Reading a minibinder interface change by change

The target is a DUF469 domain-containing protein from Vibrionaceae.

Target sequence: MSSNRSKRLRKKLYLDEFAVFGFVISLKLNTDSDGALEEFIESLAEFAESRHLLVGGGGINRIELVLGSSLRFGSATDQDRLAIKQWVESREEADIVDIGALIDLHQLTLDD

Starting binder: QLRGRSVEFFLRFLDLYRRIVGGEDKAEVKREARELMREIQREAREKGVDPSPPKFLFRRVMRQ

A model of the two together, with the target as the first chain:
Amino acid sequence: MSSNRSKRLRKKLYLDEFAVFGFVISLKLNTDSDGALEEFIESLAEFAESRHLLVGGGGINRIELVLGSSLRFGSATDQDRLAIKQWVESREEADIVDIGALIDLHQLTLDD
Amino acid sequence: QLRGRSVEFFLRFLDLYRRIVGGEDKAEVKREARELMREIQREAREKGVDPSPPKFLFRRVMRQ
């Protein structure tokens, strides 16, 4: 069974040593301005990119953002989670509703 | 287990981003990104839900 999962296959399927971890953060905005929202998320994205993370997601009143590494086979780390958490906490534009644990981004799409 | 469609769409845009910064043809990757955005919006309209597309990542692709 295990011998039919070559290194090439594990890499293609993002398994084992090729797993890619990311996390989700949920925010509640303290501003009604669409411009202020956009500037805040752009600032967050810039900070995340300094740690090689990309930010996706959206929403209107409650923002859910997925963060994952911009590097192939790179993963977000617990240090990254803490840095993002602290950065958001240093700002006035949003409050953290929840910050998720690191999850295997590709395996959740394969579990069905 | 149900993951949000948002993680699936995020991973697809992340792949596009990696491809364009990795040197693939910009016009081709941007065309694919626009098609993916249209797919997300079409699916949301059909299901009557807020699409919540990863617009900031989409913009990162389009600014390349």
């Amino acid at each position: 069974m295990s011998s039919n999962r070559s290194k090439r296959l594990r890499k293609k399927l993002y398994l084992d040593e090729f797993a890619v971890f990311g996390f989700v953060i949920s925010l509640k905005l303290n501003t009604d301005s669409d411009g202020a929202l956009e500037e805040f998320i752009e600032s967050l994205a810039e900070f995340a990119e300094s740690r090689h993370l990309l930010v996706g997601g959206g929403g209107i009143n409650r923002i859910e953002l997925v963060l994952g590494s911009s590097l192939r086979f790179g993963s977000a780390t617990d240090q990254d989670r803490l840095a993002i958490k602290q950065w958001v906490e240093s700002r006035e534009e949003a409050d953290i509703v929840d910050i998720g644990a690191l999850i295997d981004l590709h395996q959740l799409t394969l579990d069905d | 287990q149900l993951r949000g469609r948002s993680v699936e769409f995020f991973l697809r845009f992340l792949d596009l981003y990696r491809r364009i910064v990795g040197g693939e043809d910009k016009a081709e990757v941007k065309r694919e990104a626009r098609e993916l955005m249209r797919e997300i919006q079409r699916e949301a309209r059909e299901k009557g839900v807020d699409p919540s597309p990863p617009k900031f990542l989409f913009r990162r692709v389009m600014r390349q």

Every structure and outcome here is a computed prediction, and none was measured in a laboratory.

What does S6Q+R18Y do to the starting binder? Its Ser6 has no lasting partner, while its Arg18 hydrogen-bonds to the target backbone at Ser69 and Leu71 and lies against Arg72. Predicted affinity increases greatly, and this design becomes the current lead. Tyr18 keeps the Ser69 bond and rests on target Ser70, Leu71 and Arg72, while Gln6 only grazes target Gly58 and Glu64. Removing a positive charge beside Arg72 may help, though neither change can be credited alone.

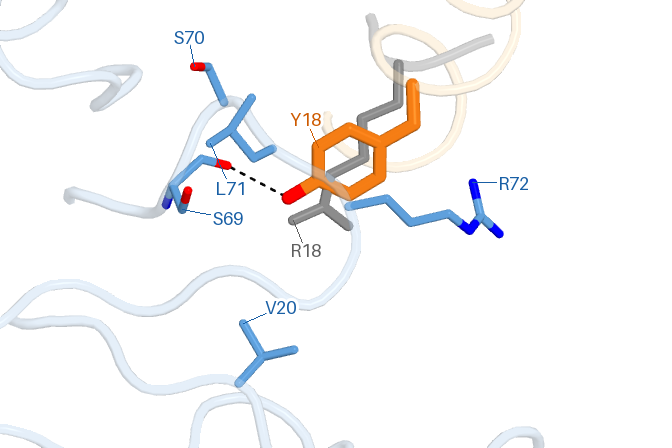
R18Y beside target Ser69, Ser70, Leu71 and Arg72, with the old side chain gray, the new one orange and the target residues blue. Throughout, dashed lines are the polar contacts of just the one model drawn; some don't hold up in repeat predictions, and the text doesn't count them.

How does Q1R+F10S fare? Binder Gln1 has no stable contact, whereas Phe10, in the first helix, covers target strand residues Leu54, Gly56, Val66, Leu67 and Gly68. Predicted binding is sharply reduced, so the current lead stands. The binder shifts, with Ser10 touching target Gly56 and Val66 and bonding to the Gly57 backbone, and Arg1 brushing target Asp112. Serine is probably too small and polar to cover this largely nonpolar surface.

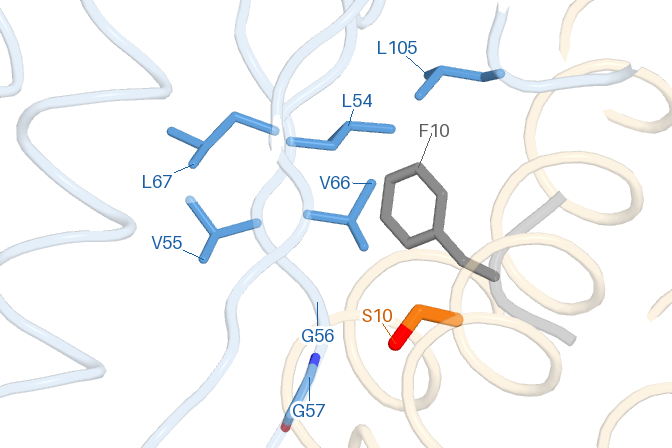
F10S among target Leu54, Gly56, Gly57, Val66 and Leu67.

What follows from Q41L+P54M? Binder Gln41, in the second helix, does not engage the target, and Pro54, in the third, sits on target Gly56. The design outperforms the current lead in silico, and both changes are carried forward. Leu41 stays out of contact, but in a shifted pose Met54 and its neighbor Pro53 both meet target Gly56 and Gly57. Binder Lys55 loses its salt bridge to target Glu38. Replacing a rigid proline may let the helix settle against the glycines, although a contribution from Leu41 cannot be excluded.

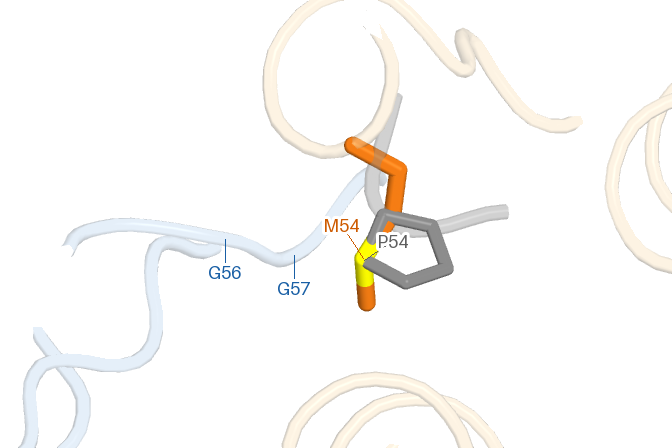
P54M next to target Gly56 and Gly57.

What about G48L+V49P, in the loop before the binder's third helix? Gly48 skims target Gly59 and Ile60, and Val49 lies along target Gly58, Gly59 and Ile60. Predicted affinity decreases, and the pair is dropped. Leu48 finds no steady partner, and Pro49 holds only Ile60. Both changes restrict the backbone, which could keep this loop from following the target's own.

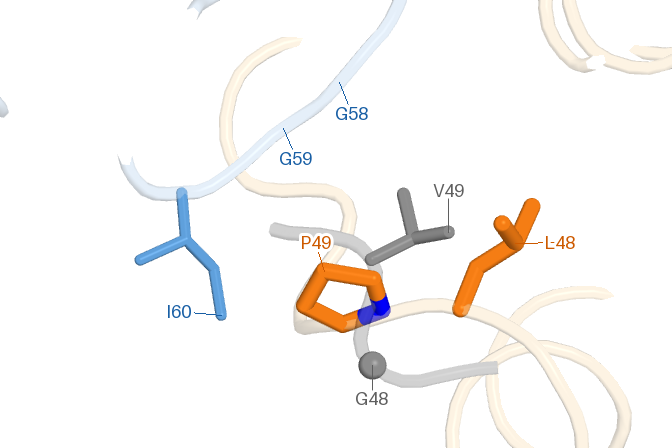
G48L+V49P alongside target Gly58, Gly59 and Ile60.

How does the binder respond to F10I+L14A? Its Phe10 now spans target Leu54 to Gly56, Val66 to Gly68 and Leu105, and its Leu14, a helical turn away, leans on target Leu54. The pair is predicted to be severely damaging and is not kept. No reliable binding arrangement emerges, so there are no new contacts to read. Shrinking neighboring side chains together plausibly removes too much nonpolar packing.

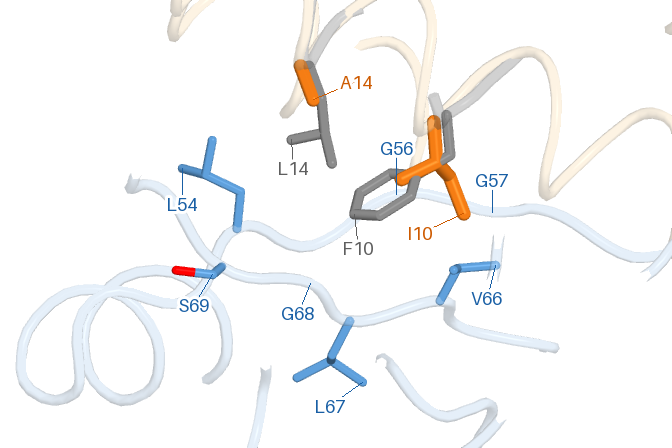
F10I+L14A laid onto the earlier design's pose, near target Leu54, Gly56, Val66 and Leu67.

Does L11I+R60D make a difference? Binder Leu11 contacts target Leu105 and His106, and Arg60, in the binder's third helix, forms a salt bridge with target Glu49. Predicted binding is essentially unchanged, and the current lead stays. Ile11 keeps the same partners, while Asp60 loses the bridge and only brushes target Leu54. That bridge may contribute little, or a new hydrogen bond from binder Ser52 to target Glu38 may offset its loss.

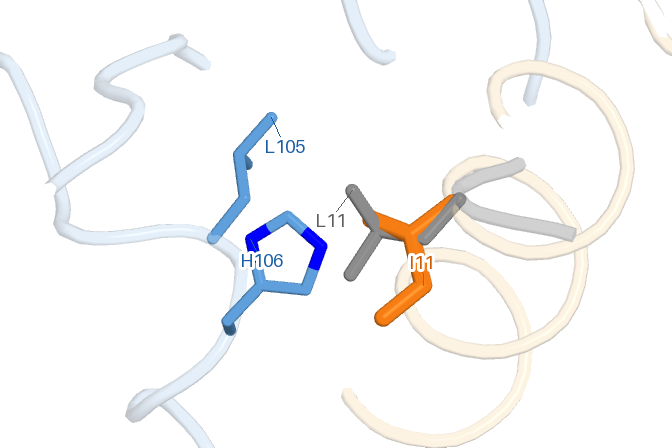
L11I against target Leu105 and His106.

What happens with F10Q+L14K, which puts polar side chains where binder Phe10 covers the target strands and binder Leu14 meets target Leu54? The design underperforms in silico and is set aside. Gln10 touches target Val66 and hydrogen-bonds to the backbone of Leu54, Gly56 and Val66. Lys14 lies against target Leu54 and Arg72 and bonds to the backbone of Ser69 and Leu71. Polar groups must shed water to form such bonds, so these probably repay only part of the lost packing.

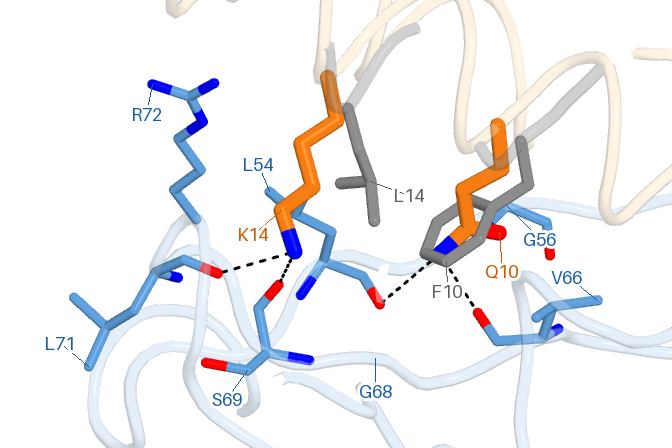
F10Q+L14K with target Leu54, Gly56, Val66, Ser69, Leu71 and Arg72.

What is the effect of F56A, given that Phe56, in the binder's third helix, presses against Glu38, Ile41 and Glu42 on a target helix? This single change is predicted to be advantageous and joins the current lead. Ala56 hardly reaches Ile41 and Glu42, while binder Asp50 gains a contact with target Ile63. The contacts do not readily explain the gain. Perhaps the bulky ring fits poorly between acidic side chains, a reminder that touching the target need not mean helping.

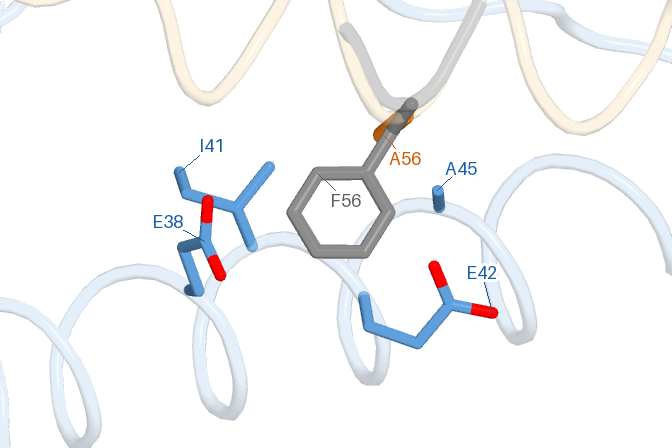
F56A facing target Glu38, Ile41, Glu42 and Ala45.

How does Y18F compare, removing the hydroxyl from a binder residue that bonds to the target's Ser69 backbone and rests on Ser70, Leu71 and Arg72? Predicted affinity holds about level, and the current lead keeps tyrosine. Phe18 preserves the packing without the hydrogen bond, which suggests that the bond adds little.

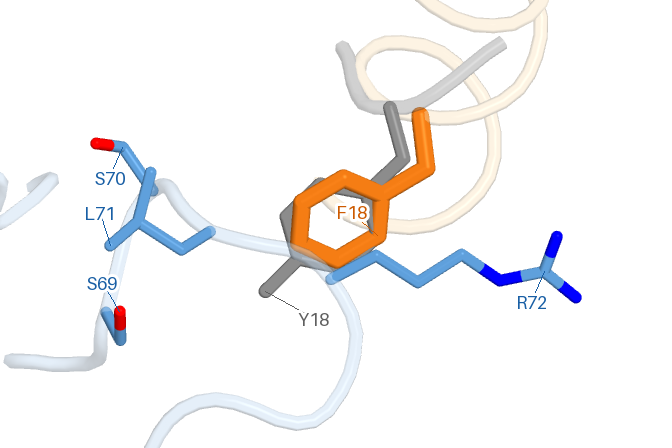
Y18F beside target Ser69, Ser70, Leu71 and Arg72.

And L11V+Y18A, which shortens both binder Leu11, on target Leu105 and His106, and binder Tyr18, on target Ser69 to Arg72? The pair is predicted to be tolerated, without displacing the current lead. Val11 retains its partners, and Ala18 touches only Arg72. The ring thus appears dispensable, and the earlier gain from S6Q+R18Y may owe more to losing arginine, or to Gln6, than to aromatic packing.

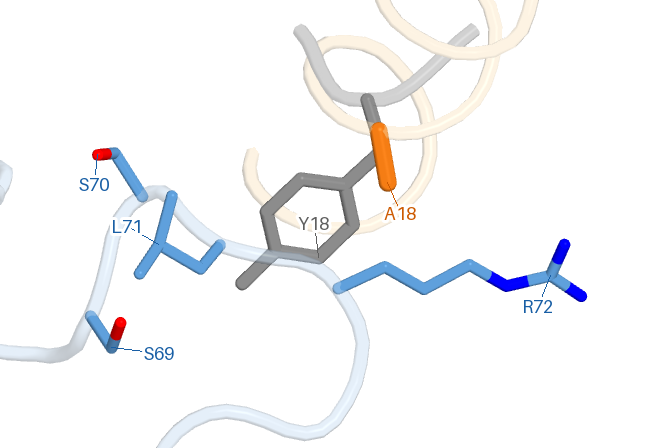
Y18A with target residues Ser69 to Arg72.

What comes of F10R+L57A? Binder Phe10 lies across the target strands, and binder Leu57 reaches target Leu54 from the third helix. Predicted affinity decreases steeply, and neither change is retained. The binder cannot be placed on the target with confidence. A charge on the nonpolar patch, together with less cover for Leu54, is a likely cause, but the effects cannot be separated.

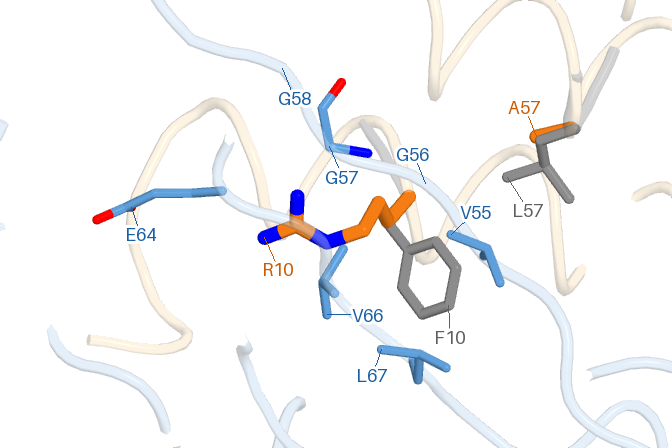
F10R+L57A superimposed on the earlier design's pose, near target Val55, Gly56, Glu64, Val66 and Leu67.

Where does Y18H+K47T land? Binder Tyr18 sits along target Ser69 to Arg72, and Lys47, in the binder's second helix, just reaches target Ile60. It performs much like the current lead in silico and is not adopted. His18 bonds to the target backbone at Ser70 and Arg72 and contacts Leu71 and Arg72, while Thr47 stays marginal. Position 18 again seems to accept quite different side chains.

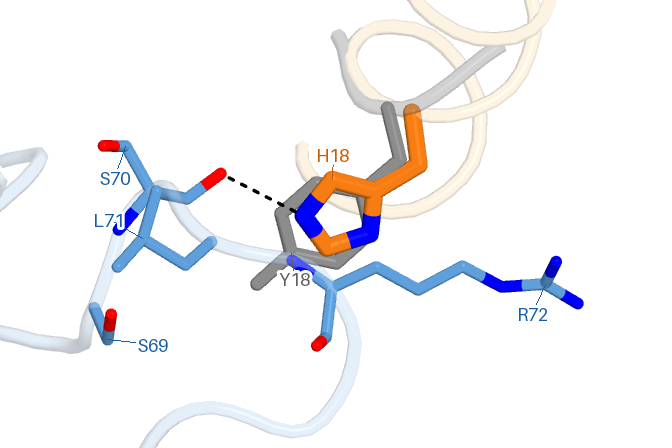
Y18H near target Ser69, Ser70, Leu71 and Arg72.

What if the design carries L2N+K55N, where binder Leu2 contacts target Ile60 and binder Lys55 once more pairs with target Glu38? Predicted binding is about the same, leaving the current lead in place. Asn2 hydrogen-bonds to the target's Gly58 backbone, and Asn55 has no lasting contact. The old interactions may be minor, or balanced by this bond and by new packing of binder Gln6 and Val7 on target Gly58 and Val66, respectively.

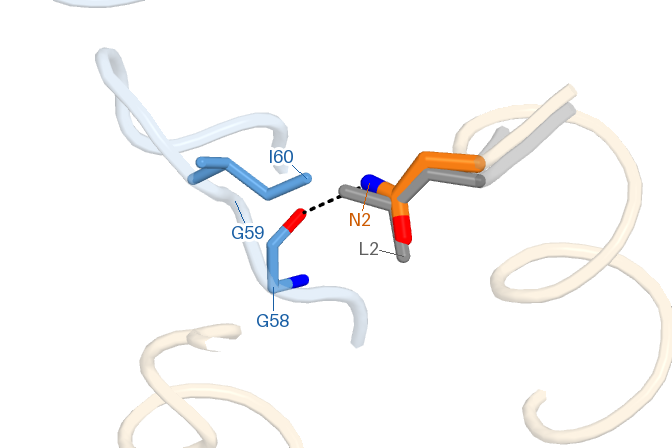
L2N by target Gly58, Gly59 and Ile60.

What does F10D do by itself, replacing the binder ring that spans the target strands and Leu105? It underperforms by a wide margin in silico, and phenylalanine stays. Asp10 only touches target Gly56 and bonds to the Gly57 backbone, while binder Leu14 loses hold of target Leu54. Here the loss can be assigned to position 10 alone. A short, charged side chain probably leaves the nonpolar patch uncovered and is itself costly to bury.

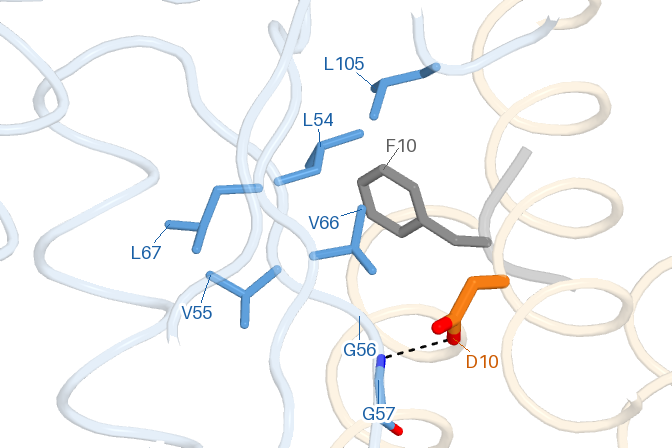
F10D among target Leu54, Gly56, Gly57, Val66, Leu67 and Leu105.

How about F10L+G48S, altering that same binder ring along with Gly48, which lightly touches target Gly59 and Ile60? Both changes are predicted to be tolerated, though they are not carried forward. Leu10 contacts just target Val66 and Leu67, binder Leu57 picks up target Val55, and Ser48 remains at the fringe. A sizable nonpolar side chain apparently can suffice without being aromatic. The poor result for F10I+L14A may therefore reflect isoleucine's different branching, the loss of Leu14, or both.

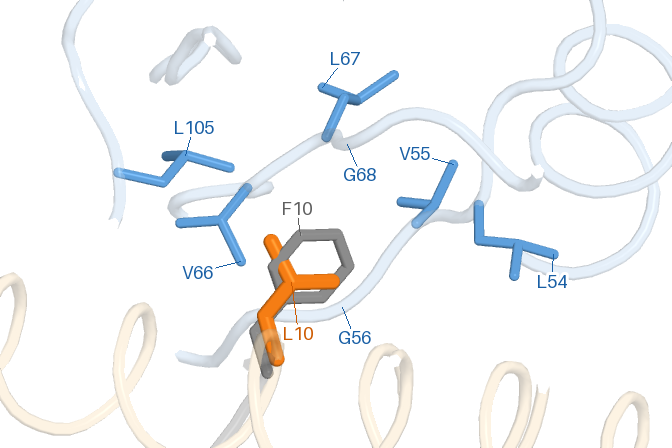
F10L over target Leu54 to Gly56, Val66 to Gly68 and Leu105.

What does Q1S+M54Q bring? Binder Gln1 now grazes target Asp112, and binder Met54 lies on target Gly56 and Gly57. There is no appreciable change in predicted affinity, so the current lead remains. Ser1 makes no stable contact, while Gln54 keeps the packing and hydrogen-bonds to the Gly57 backbone through both its side chain and its main chain. This fits the idea that being free of proline matters more here than having methionine.

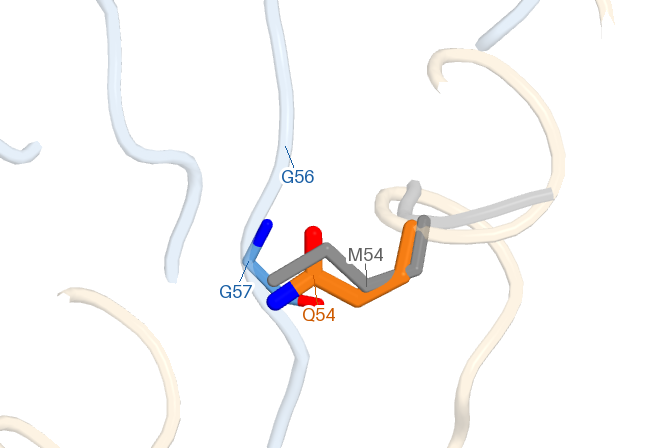
M54Q against target Gly56 and Gly57.

Does Q1I, at the binder terminus where glutamine has only a glancing contact with target Asp112, alter the picture? Predicted binding is effectively unchanged, and Gln1 is kept. The backbone of Ile1 hydrogen-bonds to target Glu64, while binder Leu2 and Phe10 lose contact with target Ile60 and Leu105, respectively. The side chain at this end seems to matter little.

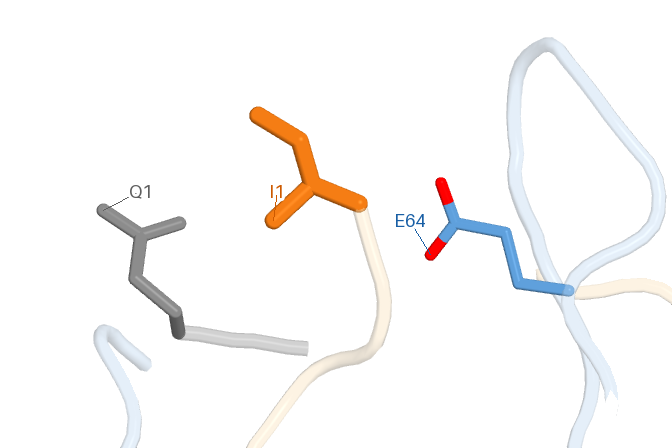
Q1I near target Glu64, with the old binder laid onto the new pose.

What results from G4Y+D50L? Binder Gly4, in the first helix, scarcely meets target Asp112, while the binder's loop residue Asp50 contacts target Ile63 and shares a backbone hydrogen bond with target Gly59. The design roughly matches the current lead in silico and does not replace it. Tyr4 reaches target Leu108 and Thr109, and Leu50 keeps the Gly59 bond as binder Pro53 takes over the Ile63 contact. A bond between backbones can survive a side-chain swap, and the extra packing at the edge appears to bring no net benefit.

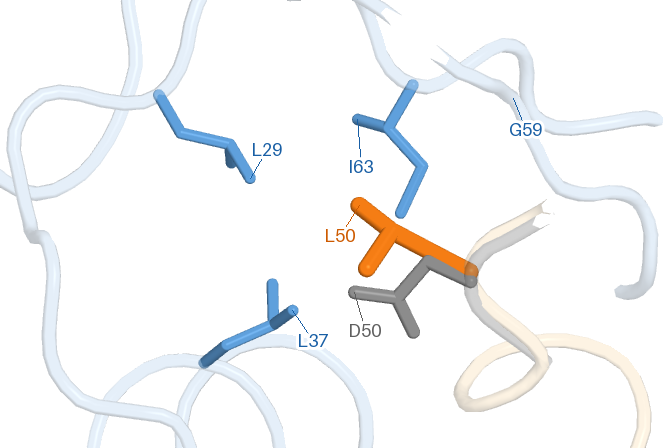
D50L with target Leu29, Leu37, Gly59 and Ile63.

The best design overall carries S6Q+R18Y+Q41L+P54M+F56A. Its interface is modelled with confidence, and its predicted binding is greatly improved over the start.

Final binder: QLRGRQVEFFLRFLDLYYRIVGGEDKAEVKREARELMREILREAREKGVDPSPMKALFRRVMRQ

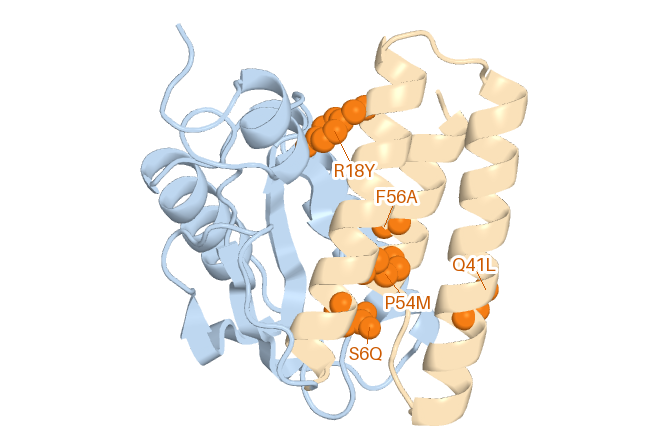
The whole final complex, with the target pale blue, the binder pale orange and the side chains that differ from the start as orange spheres.

The predictions favor, above all, a large nonpolar side chain at binder position 10, phenylalanine or leucine, over the target strands around Leu54, Gly56, Val66 and Leu67. Binder Leu14, Tyr17 and Leu57 flank it on target Leu54, though their individual worth is untested. Binder position 11 accepts leucine, isoleucine or valine against target Leu105 and His106.

Around that core, the favored binders have an uncharged residue at position 18 beside target Arg72, methionine or glutamine at 54 against the target's glycines, and alanine in preference to phenylalanine at 56. They keep Val49 in a loop that follows target Gly58 to Ile60, while the salt bridges from binder positions 55 and 60 look optional. The predictions argue most clearly against aspartate at position 10. They also disfavor the combinations that put other polar or charged residues there, shrink positions 10 and 14 together, or stiffen the loop at 48 and 49.